# Substitutions in a minibinder against PARP12

The target was the catalytic domain of human PARP12, a protein mono-ADP-ribosyltransferase.

Target sequence: IPDYWDSSALPDPGFQKITLSSSSEEYQKVWNLFNRTLPFYFVQKIERVQNLALWEVYQWQKGQMQKQNGGKAVDERQLFHGTSAIFVDAICQQNFDWRVCGVHGTSYGKGSYFARDAAYSHHYSKSDTQTHTMFLARVLVGEFVRGNASFVRPPAKEGWSNAFYDSCVNSVSDPSIFVIFEKHQVYPEYVIQYTTSSKPSVTPSILLALGSLFS

Starting binder sequence: DIHAQLDLVDRILDVAKDDDFGFSPKLRKEMIDFLKKLKKLIKSGSDINKMKKDFKKLRKSMEDWDKSQ

Structure prediction before any mutation:
Amino acid sequence: IPDYWDSSALPDPGFQKITLSSSSEEYQKVWNLFNRTLPFYFVQKIERVQNLALWEVYQWQKGQMQKQNGGKAVDERQLFHGTSAIFVDAICQQNFDWRVCGVHGTSYGKGSYFARDAAYSHHYSKSDTQTHTMFLARVLVGEFVRGNASFVRPPAKEGWSNAFYDSCVNSVSDPSIFVIFEKHQVYPEYVIQYTTSSKPSVTPSILLALGSLFS
Amino acid sequence: DIHAQLDLVDRILDVAKDDDFGFSPKLRKEMIDFLKKLKKLIKSGSDINKMKKDFKKLRKSMEDWDKSQ
Repeated sequence: IPDYWDSSALPDPGFQKITLSSSSEEYQKVWNLFNRTLPFYFVQKIERVQNLALWEVYQWQKGQMQKQNGGKAVDERQLFHGTSAIFVDAICQQNFDWRVCGVHGTSYGKGSYFARDAAYSHHYSKSDTQTHTMFLARVLVGEFVRGNASFVRPPAKEGWSNAFYDSCVNSVSDPSIFVIFEKHQVYPEYVIQYTTSSKPSVTPSILLALGSLFS
Repeated sequence: DIHAQLDLVDRILDVAKDDDFGFSPKLRKEMIDFLKKLKKLIKSGSDINKMKKDFKKLRKSMEDWDKSQ
């Protein structure tokens, strides 16, 4: 397990969410990724999900992928997934599943959709209130290929009967959307709660930013 | 630098279009119209400072809306 996990919060089975201090380096790293494309939204809380069983399965999957790619480091990314707050506990407990978190798209395959940019995932963070929820997940994207709406799994690599890609993307040269078909390739690492209801108002920050464009 | 300017405008357009911020329909339209026009000038490399008067008007509209909240 990671050395920064709270060793007193390791239920097996089950999960626990650990609230991060806003002054911590871990919080700041997650916040910076979120804020890059949602700079006018206010982050209320960031929690780390500690689920030992899911973590161990994720690490096992990573090891299998490394064996299949000749021992090379597996391409692992931190990617966003927007969801309704009502699905958070189910995802923390059972991982991402389209039956749990709803359909997020089909253009690049029939799987779970993850995004480089929080702004993209925000469209899927539907809420009846001004408070929204998003995951920053650890994702084994591995070797990826351009997706297709008909795909229910990654296609085979050319010339290999048992070699398959690991994920599908919107663009191979600059991927921003990743489709994962195997749930063990994802760990639901962080829950981000954020709001559009500003206290303070968003107006001064918008006007300051726009004003910086004019000489 | 032009990419950063376009990205900023797009992020503010996202906010203007998001019902959760509660902008009035009139203010939302004014924001979107201004931002789309600004985006066109940035893309074409045109002088955006000819929109300074429009920006002063938008600032007033947003500040008035904000005070009414």

All structures and outcomes here came from computational prediction, and none was measured in an assay.

## The binder's first helix and the loop after it

The first mutant was Val9Trp/Phe21His/Leu35Val. In the starting binder, its parent, Val9 grazed target Leu213, Phe21 lay against target Tyr41, Thr196 and Val202, and Leu35 met target Leu210. The modelled interaction became much weaker, and the mutant could not be placed reliably. Lost hydrophobic packing was a plausible cause, though no one substitution could be blamed.

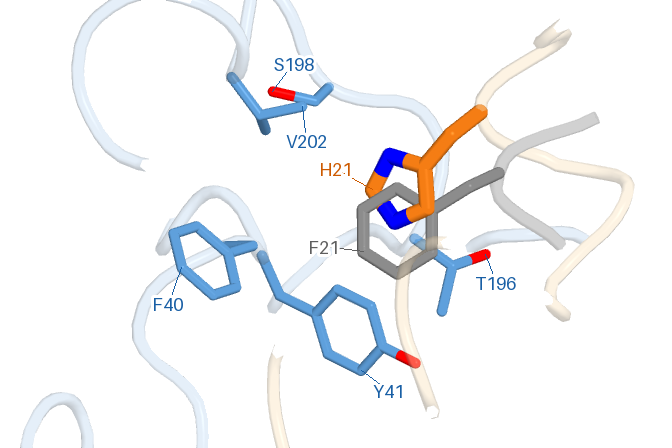
Phe21His near target Phe40, Tyr41, Thr196 and Val202, with the old side chain gray, the new one orange and target residues blue. The close-ups each come from a single predicted structure, whose polar contacts are dashed; the discussion ignores those that don't recur across predictions.

Arg11Trp/Asp18Thr/Met51Ile came next. Arg11 had rested on target Thr37 and Pro39, Asp18 had hydrogen-bonded to target Tyr41 and His122, and Met51 had touched target Phe214. This gave a far weaker modelled interaction, with no trustworthy pose. Threonine may have been unable to replace the carboxylate's hydrogen bonds.

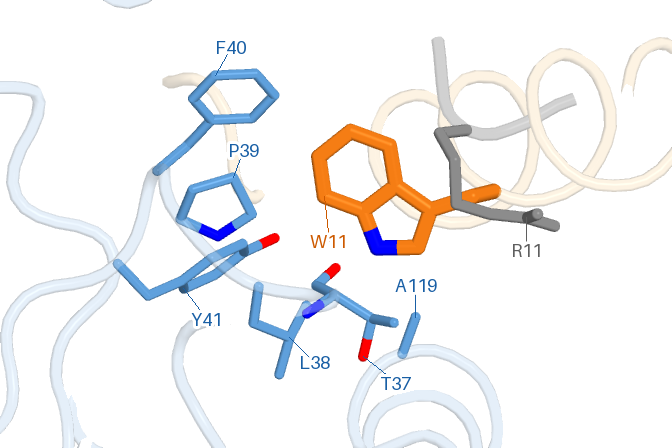
Arg11Trp beside target Thr37, Pro39 and Phe40.

Asp20Lys/Phe21Lys/Lys52Tyr replaced the Phe21 ring along with Asp20, which hydrogen-bonded to target Gln130 and His132, and Lys52, which contacted target Phe214 and Ser215. The modelled interaction weakened. Tyr52 still met Phe214, but neither new lysine held a steady contact, suggesting that flexible, positive side chains suited this loop poorly.

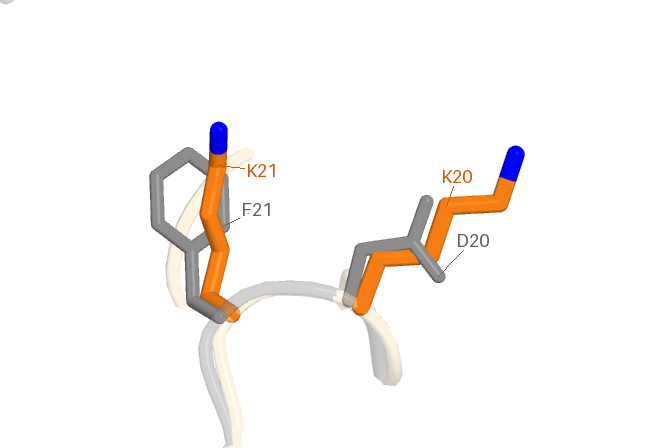
Asp20Lys and Phe21Lys, with the old binder superimposed on the new pose.

In Arg11Trp/Arg59Val/Glu63Trp, the arginine over target Thr37 and Pro39 changed together with two third-helix residues that touched target Leu207. The result was a weaker modelled interaction. Trp11 spread across target residues 37 to 40 and Ala119, and Trp63 also gained contacts, but binder Leu8 and Ile12 both left target Phe40. The added bulk may have displaced the first helix.

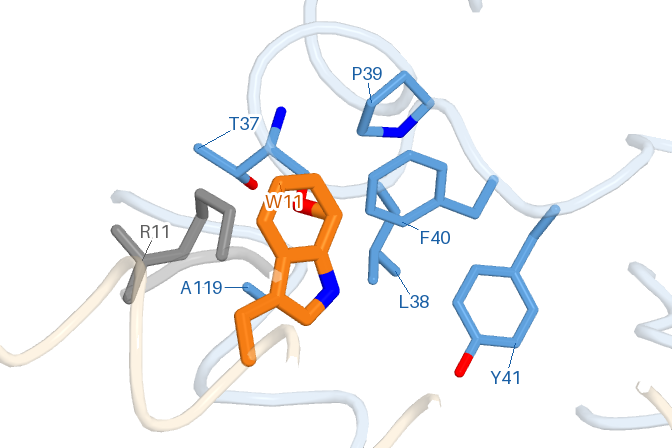
Arg11Trp with target Thr37, Leu38, Pro39, Phe40 and Ala119.

Asp19Glu/Asp20Glu/Arg59Glu lengthened two loop acids and reversed a charge beside target Leu207. Asp19 had no stable partner, while Asp20 contacted target Gln130, His132 and Thr196. The modelled interaction grew stronger, and this mutant became the parent. Glu20 kept its hydrogen bonds and added one to Thr196, whereas Glu19 and Glu59 found no new partners. Extra reach at position 20 was the likeliest explanation.

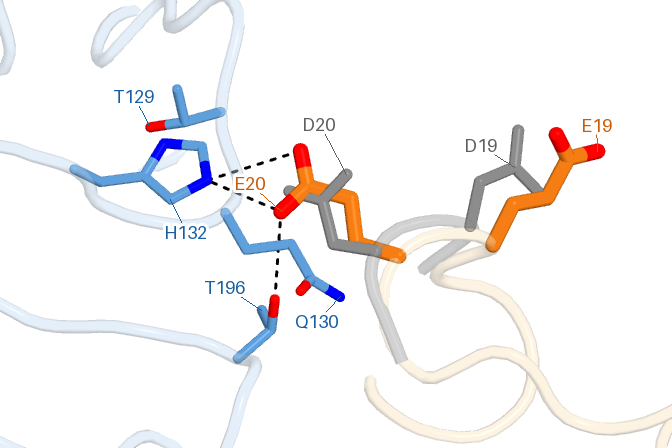
Asp20Glu and Asp19Glu, shown with target Gln130, His132 and Thr196.

Leu8Ile/Glu20Asp/Phe21Tyr shortened that acid, added a hydroxyl to the ring against target Tyr41, and reshaped Leu8, which sat on target Phe40, Ala209 and Leu213. The modelled interaction weakened sharply, leaving the pose uncertain. The hydroxyl may have fitted badly and compounded the loss of reach, but there were no reliable contacts to check.

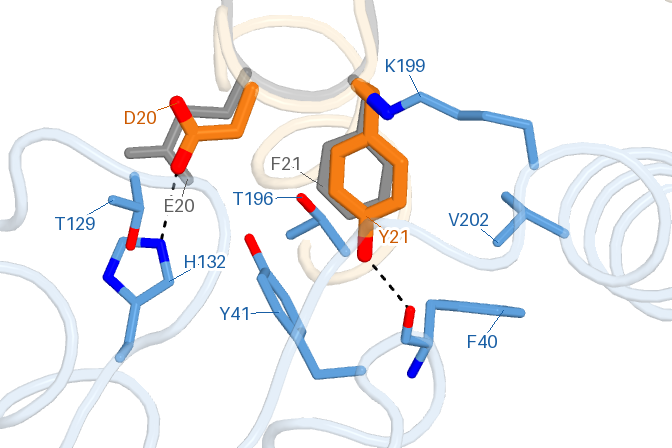
Glu20Asp and Phe21Tyr among target Tyr41, His132, Thr196 and Val202.

## The helices facing target Phe40 and Thr203

Arg11Ala/Ile12Val/Asp66Ser trimmed three side chains. Arg11 had touched target Thr37 and Pro39, Ile12 had met target Phe40, Ile206 and Leu210, and Asp66 had hydrogen-bonded to target Ser201. A stronger modelled interaction made this the new parent. Ala11 settled on Pro39 and Phe40, Val12 kept isoleucine's partners, and binder Leu8 gained target Leu210, although Ser66 lacked the hydrogen bond. Smaller side chains perhaps let the first helix sit closer.

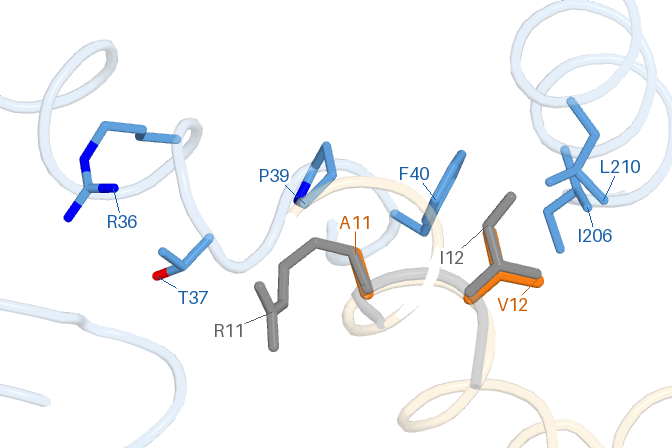
Ile12Val and Arg11Ala facing target Pro39, Phe40, Ile206 and Leu210.

Ala11Leu/Phe23Lys/Ser66Asn altered the alanine on target Pro39 and Phe40, plus two residues that only brushed target Thr203. The modelled interaction was much weaker, and no dependable pose emerged. Crowding at position 11 would fit the earlier tryptophan mutants, though losing Phe23 might also have unsettled the binder's loop.

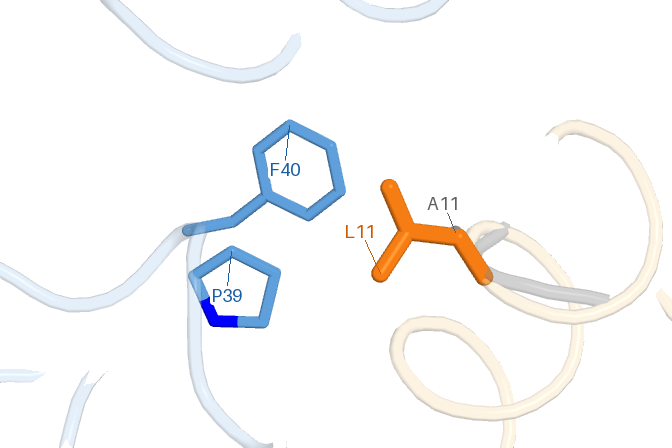
Ala11Leu near target Pro39 and Phe40, with the old binder overlaid on the new pose.

Leu8Tyr/Phe34Val/Lys52Tyr followed. Leu8 had nestled among target Phe40, Ala209, Leu210 and Leu213, while Phe34 leaned on target Phe214 and Lys52 skimmed it. The mutant weakened the modelled interaction. Tyr8 retained only Ala209 and Val34 lost steady contact, so Tyr52's packing against Phe214 apparently could not make up the difference.

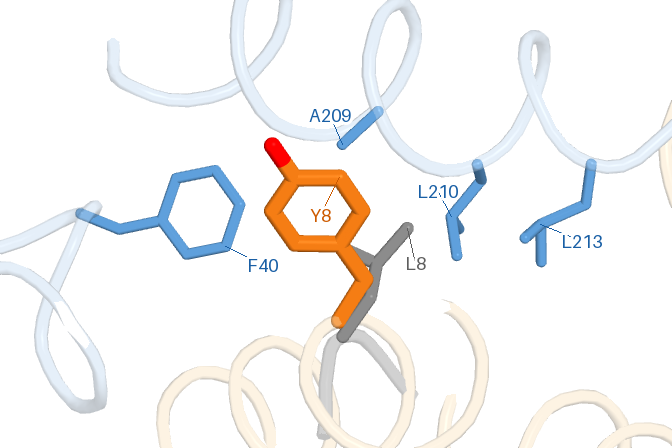
Leu8Tyr with target Phe40, Ala209, Leu210 and Leu213.

## Around target His132, Tyr41 and Thr203

Glu20Asp was then made alone, at the residue hydrogen-bonded to target Gln130, His132 and Thr196. The modelled interaction got weaker. Aspartate kept the first two bonds but lost the one to Thr196. Since the charge was unchanged, glutamate's extra methylene probably mattered by letting it span His132 and Thr196.

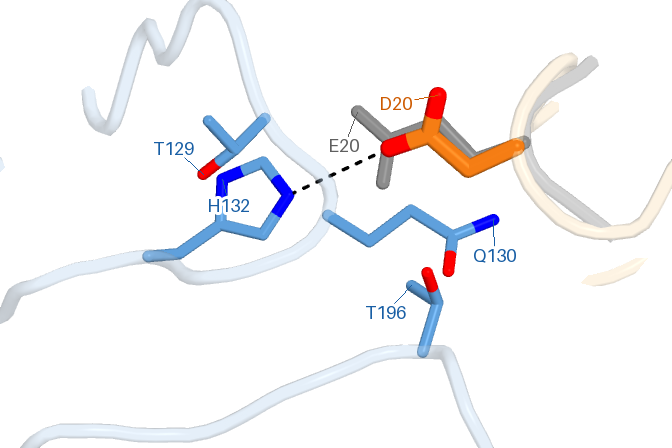
Glu20Asp beside target Gln130, His132 and Thr196.

Asp14Val changed a first-helix residue that made only glancing contact with target Tyr41 and Ala119. It strengthened the modelled interaction and was carried into the parent. Val14 packed against Tyr41, and binder Asp18 regained a hydrogen bond to target His122. A nonpolar side chain likely suited the aromatic ring better than a carboxylate, which is costly to remove from water.

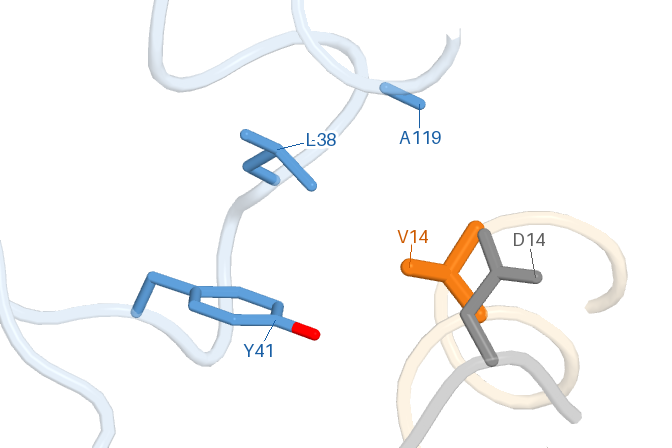
Asp14Val near target Leu38, Tyr41 and Ala119.

Trp65Tyr put a smaller ring on the third helix, where tryptophan had just grazed target Thr203. The modelled interaction came out weaker. Tyr65 made no persistent contact, but so small a change in contacts did not explain the result.

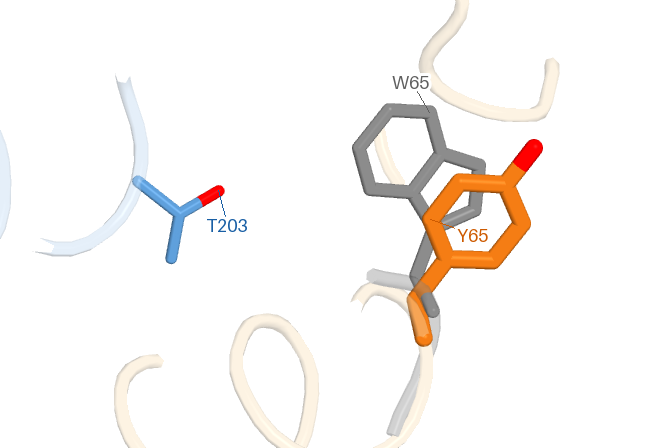
Trp65Tyr with target Thr203.

Next door, Ser66Ala removed the hydroxyl from a residue resting on target Thr203. The modelled interaction stayed about the same, and the parent was kept. Ala66 touched Thr203 only lightly, suggesting that the serine's contact contributed little.

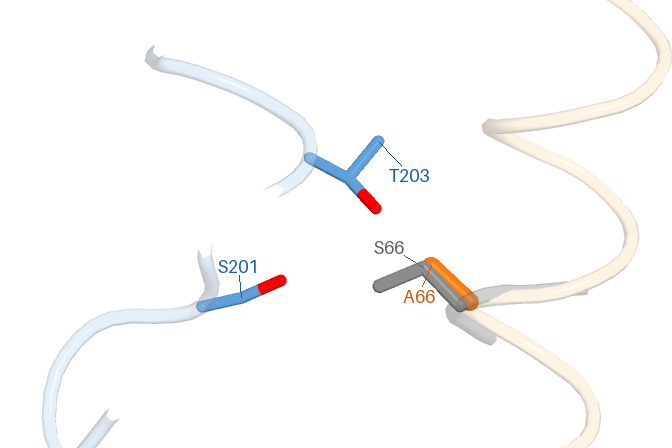
Ser66Ala beside target Ser201 and Thr203.

Phe21Ala removed the loop's ring from target Tyr41, Thr196 and Val202. This left the modelled interaction far weaker. Binder residues 20 and 21 formed backbone hydrogen bonds to target Ser198, while binder Asp7 lost its salt bridge to target Arg36 and binder Asp18 its bond to target His122. The ring probably anchored the loop and helped position the neighboring helix.

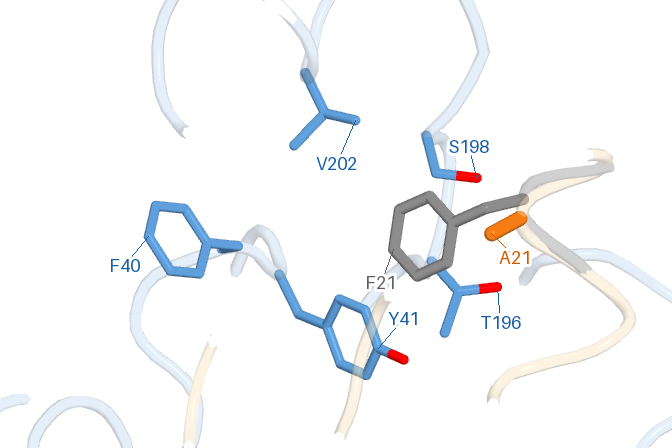
Phe21Ala among target Tyr41, Thr196, Ser198 and Val202.

Glu20Asp was repeated in the parent carrying Val14, where glutamate still bridged target His132 and Thr196. Once more the modelled interaction weakened. Asp20 bonded to His132 but merely touched Thr196, supporting the inference about reach.

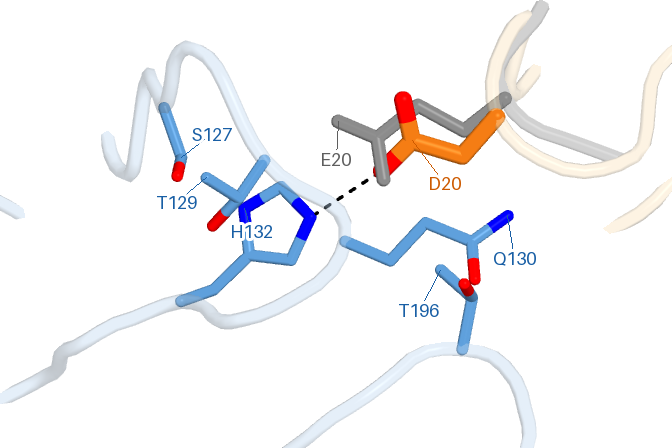
Glu20Asp with target Ser127, Gln130, His132 and Thr196.

## The target's C-terminal segment and the binder loop

Leu8Val/Phe55Ile/Ser66Tyr involved Leu8, which lay between target Phe40 and the target's C-terminal helix, Phe55, which covered target Leu207, Leu210, Gly211 and Phe214, and Ser66, on target Thr203. The modelled interaction lost strength. Val8 gave up Phe40 and Leu210, and Ile55 gave up Leu207 and Gly211, although Tyr66 gained contacts. Thinner hydrophobic packing across both binder helices may have been responsible.

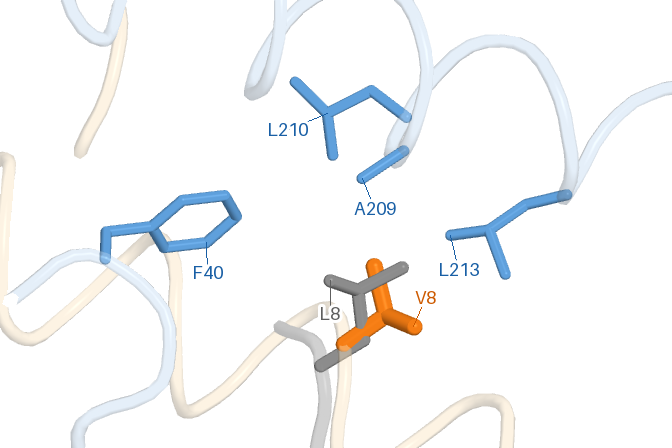
Leu8Val facing target Phe40, Ala209, Leu210 and Leu213.

Leu8Ile/Val15Ala/Lys17Arg changed the same leucine, along with Val15, which met target Phe40 and Ile206, and Lys17, which had no regular partner. The modelled interaction was essentially unchanged, so the parent stayed. Ile8 lost target Phe40 and Leu210, Ala15 kept only Phe40, and Arg17 remained free. New contacts from binder Phe23 to target Val202 and binder Leu38 to target Phe214 may have compensated.

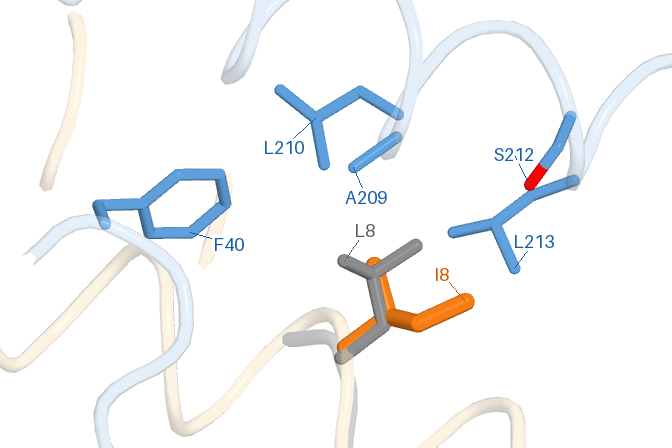
Leu8Ile near target Phe40, Ala209, Leu210 and Leu213.

Glu20Asp/Asn49Gln/Lys67Ala altered the acid bridging target His132 and Thr196, an asparagine hydrogen-bonded to target Ser215, and a lysine without steady contact. A weaker modelled interaction resulted. Asp20 now bonded to target Thr196 and Ser198 but left Gln130 and His132, while Gln49 shifted to target Leu213 and Phe214. Aspartate again seemed unable to hold His132 and Thr196 together, though Gln49 may also have contributed.

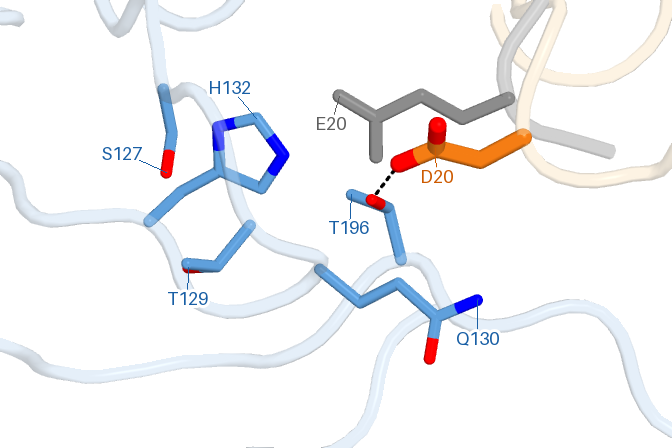
Glu20Asp shown with target Thr129, Gln130, His132 and Thr196.

## The whole interface

The best design carried Arg11Ala/Ile12Val/Asp14Val/Asp19Glu/Asp20Glu/Arg59Glu/Asp66Ser. Its modelled interaction was far stronger than that of the starting binder, and its interface was predicted with confidence.

Final binder sequence: DIHAQLDLVDAVLVVAKDEEFGFSPKLRKEMIDFLKKLKKLIKSGSDINKMKKDFKKLEKSMEDWSKSQ

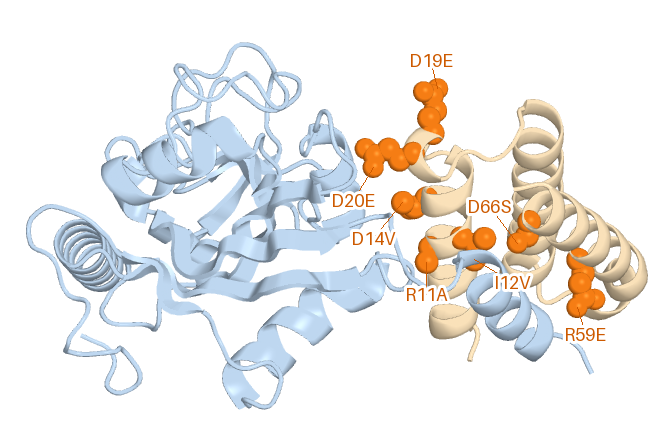
The final complex, with the target pale blue, the binder pale orange and side chains that differ from the start as orange spheres.

The predictions most clearly favored three binder residues, each tested by a single substitution: phenylalanine at 21 against target Tyr41, Thr196 and Val202; glutamate at 20, long enough to bridge target His132 and Thr196; and nonpolar valine at 14 against target Tyr41. Nearby, binder Asp18 supplied hydrogen bonds to target Tyr41 and His122. Tryptophan was also preferred to tyrosine at binder position 65, for unclear reasons, while serine and alanine served about equally at 66.

Evidence from combined substitutions was less certain. It favored compact nonpolar side chains at binder positions 11 and 12 over target Phe40, with binder Leu8, Phe34, Leu35 and Phe55 covering the hydrophobic target surface from Leu207 to Phe214. Isoleucine at 8 was tolerated in one combination. The predictions argued against removing the ring at 21 or shortening the acid at 20 and, more tentatively, against lysines in that loop, bulk at 11 and smaller side chains at 34 or 55.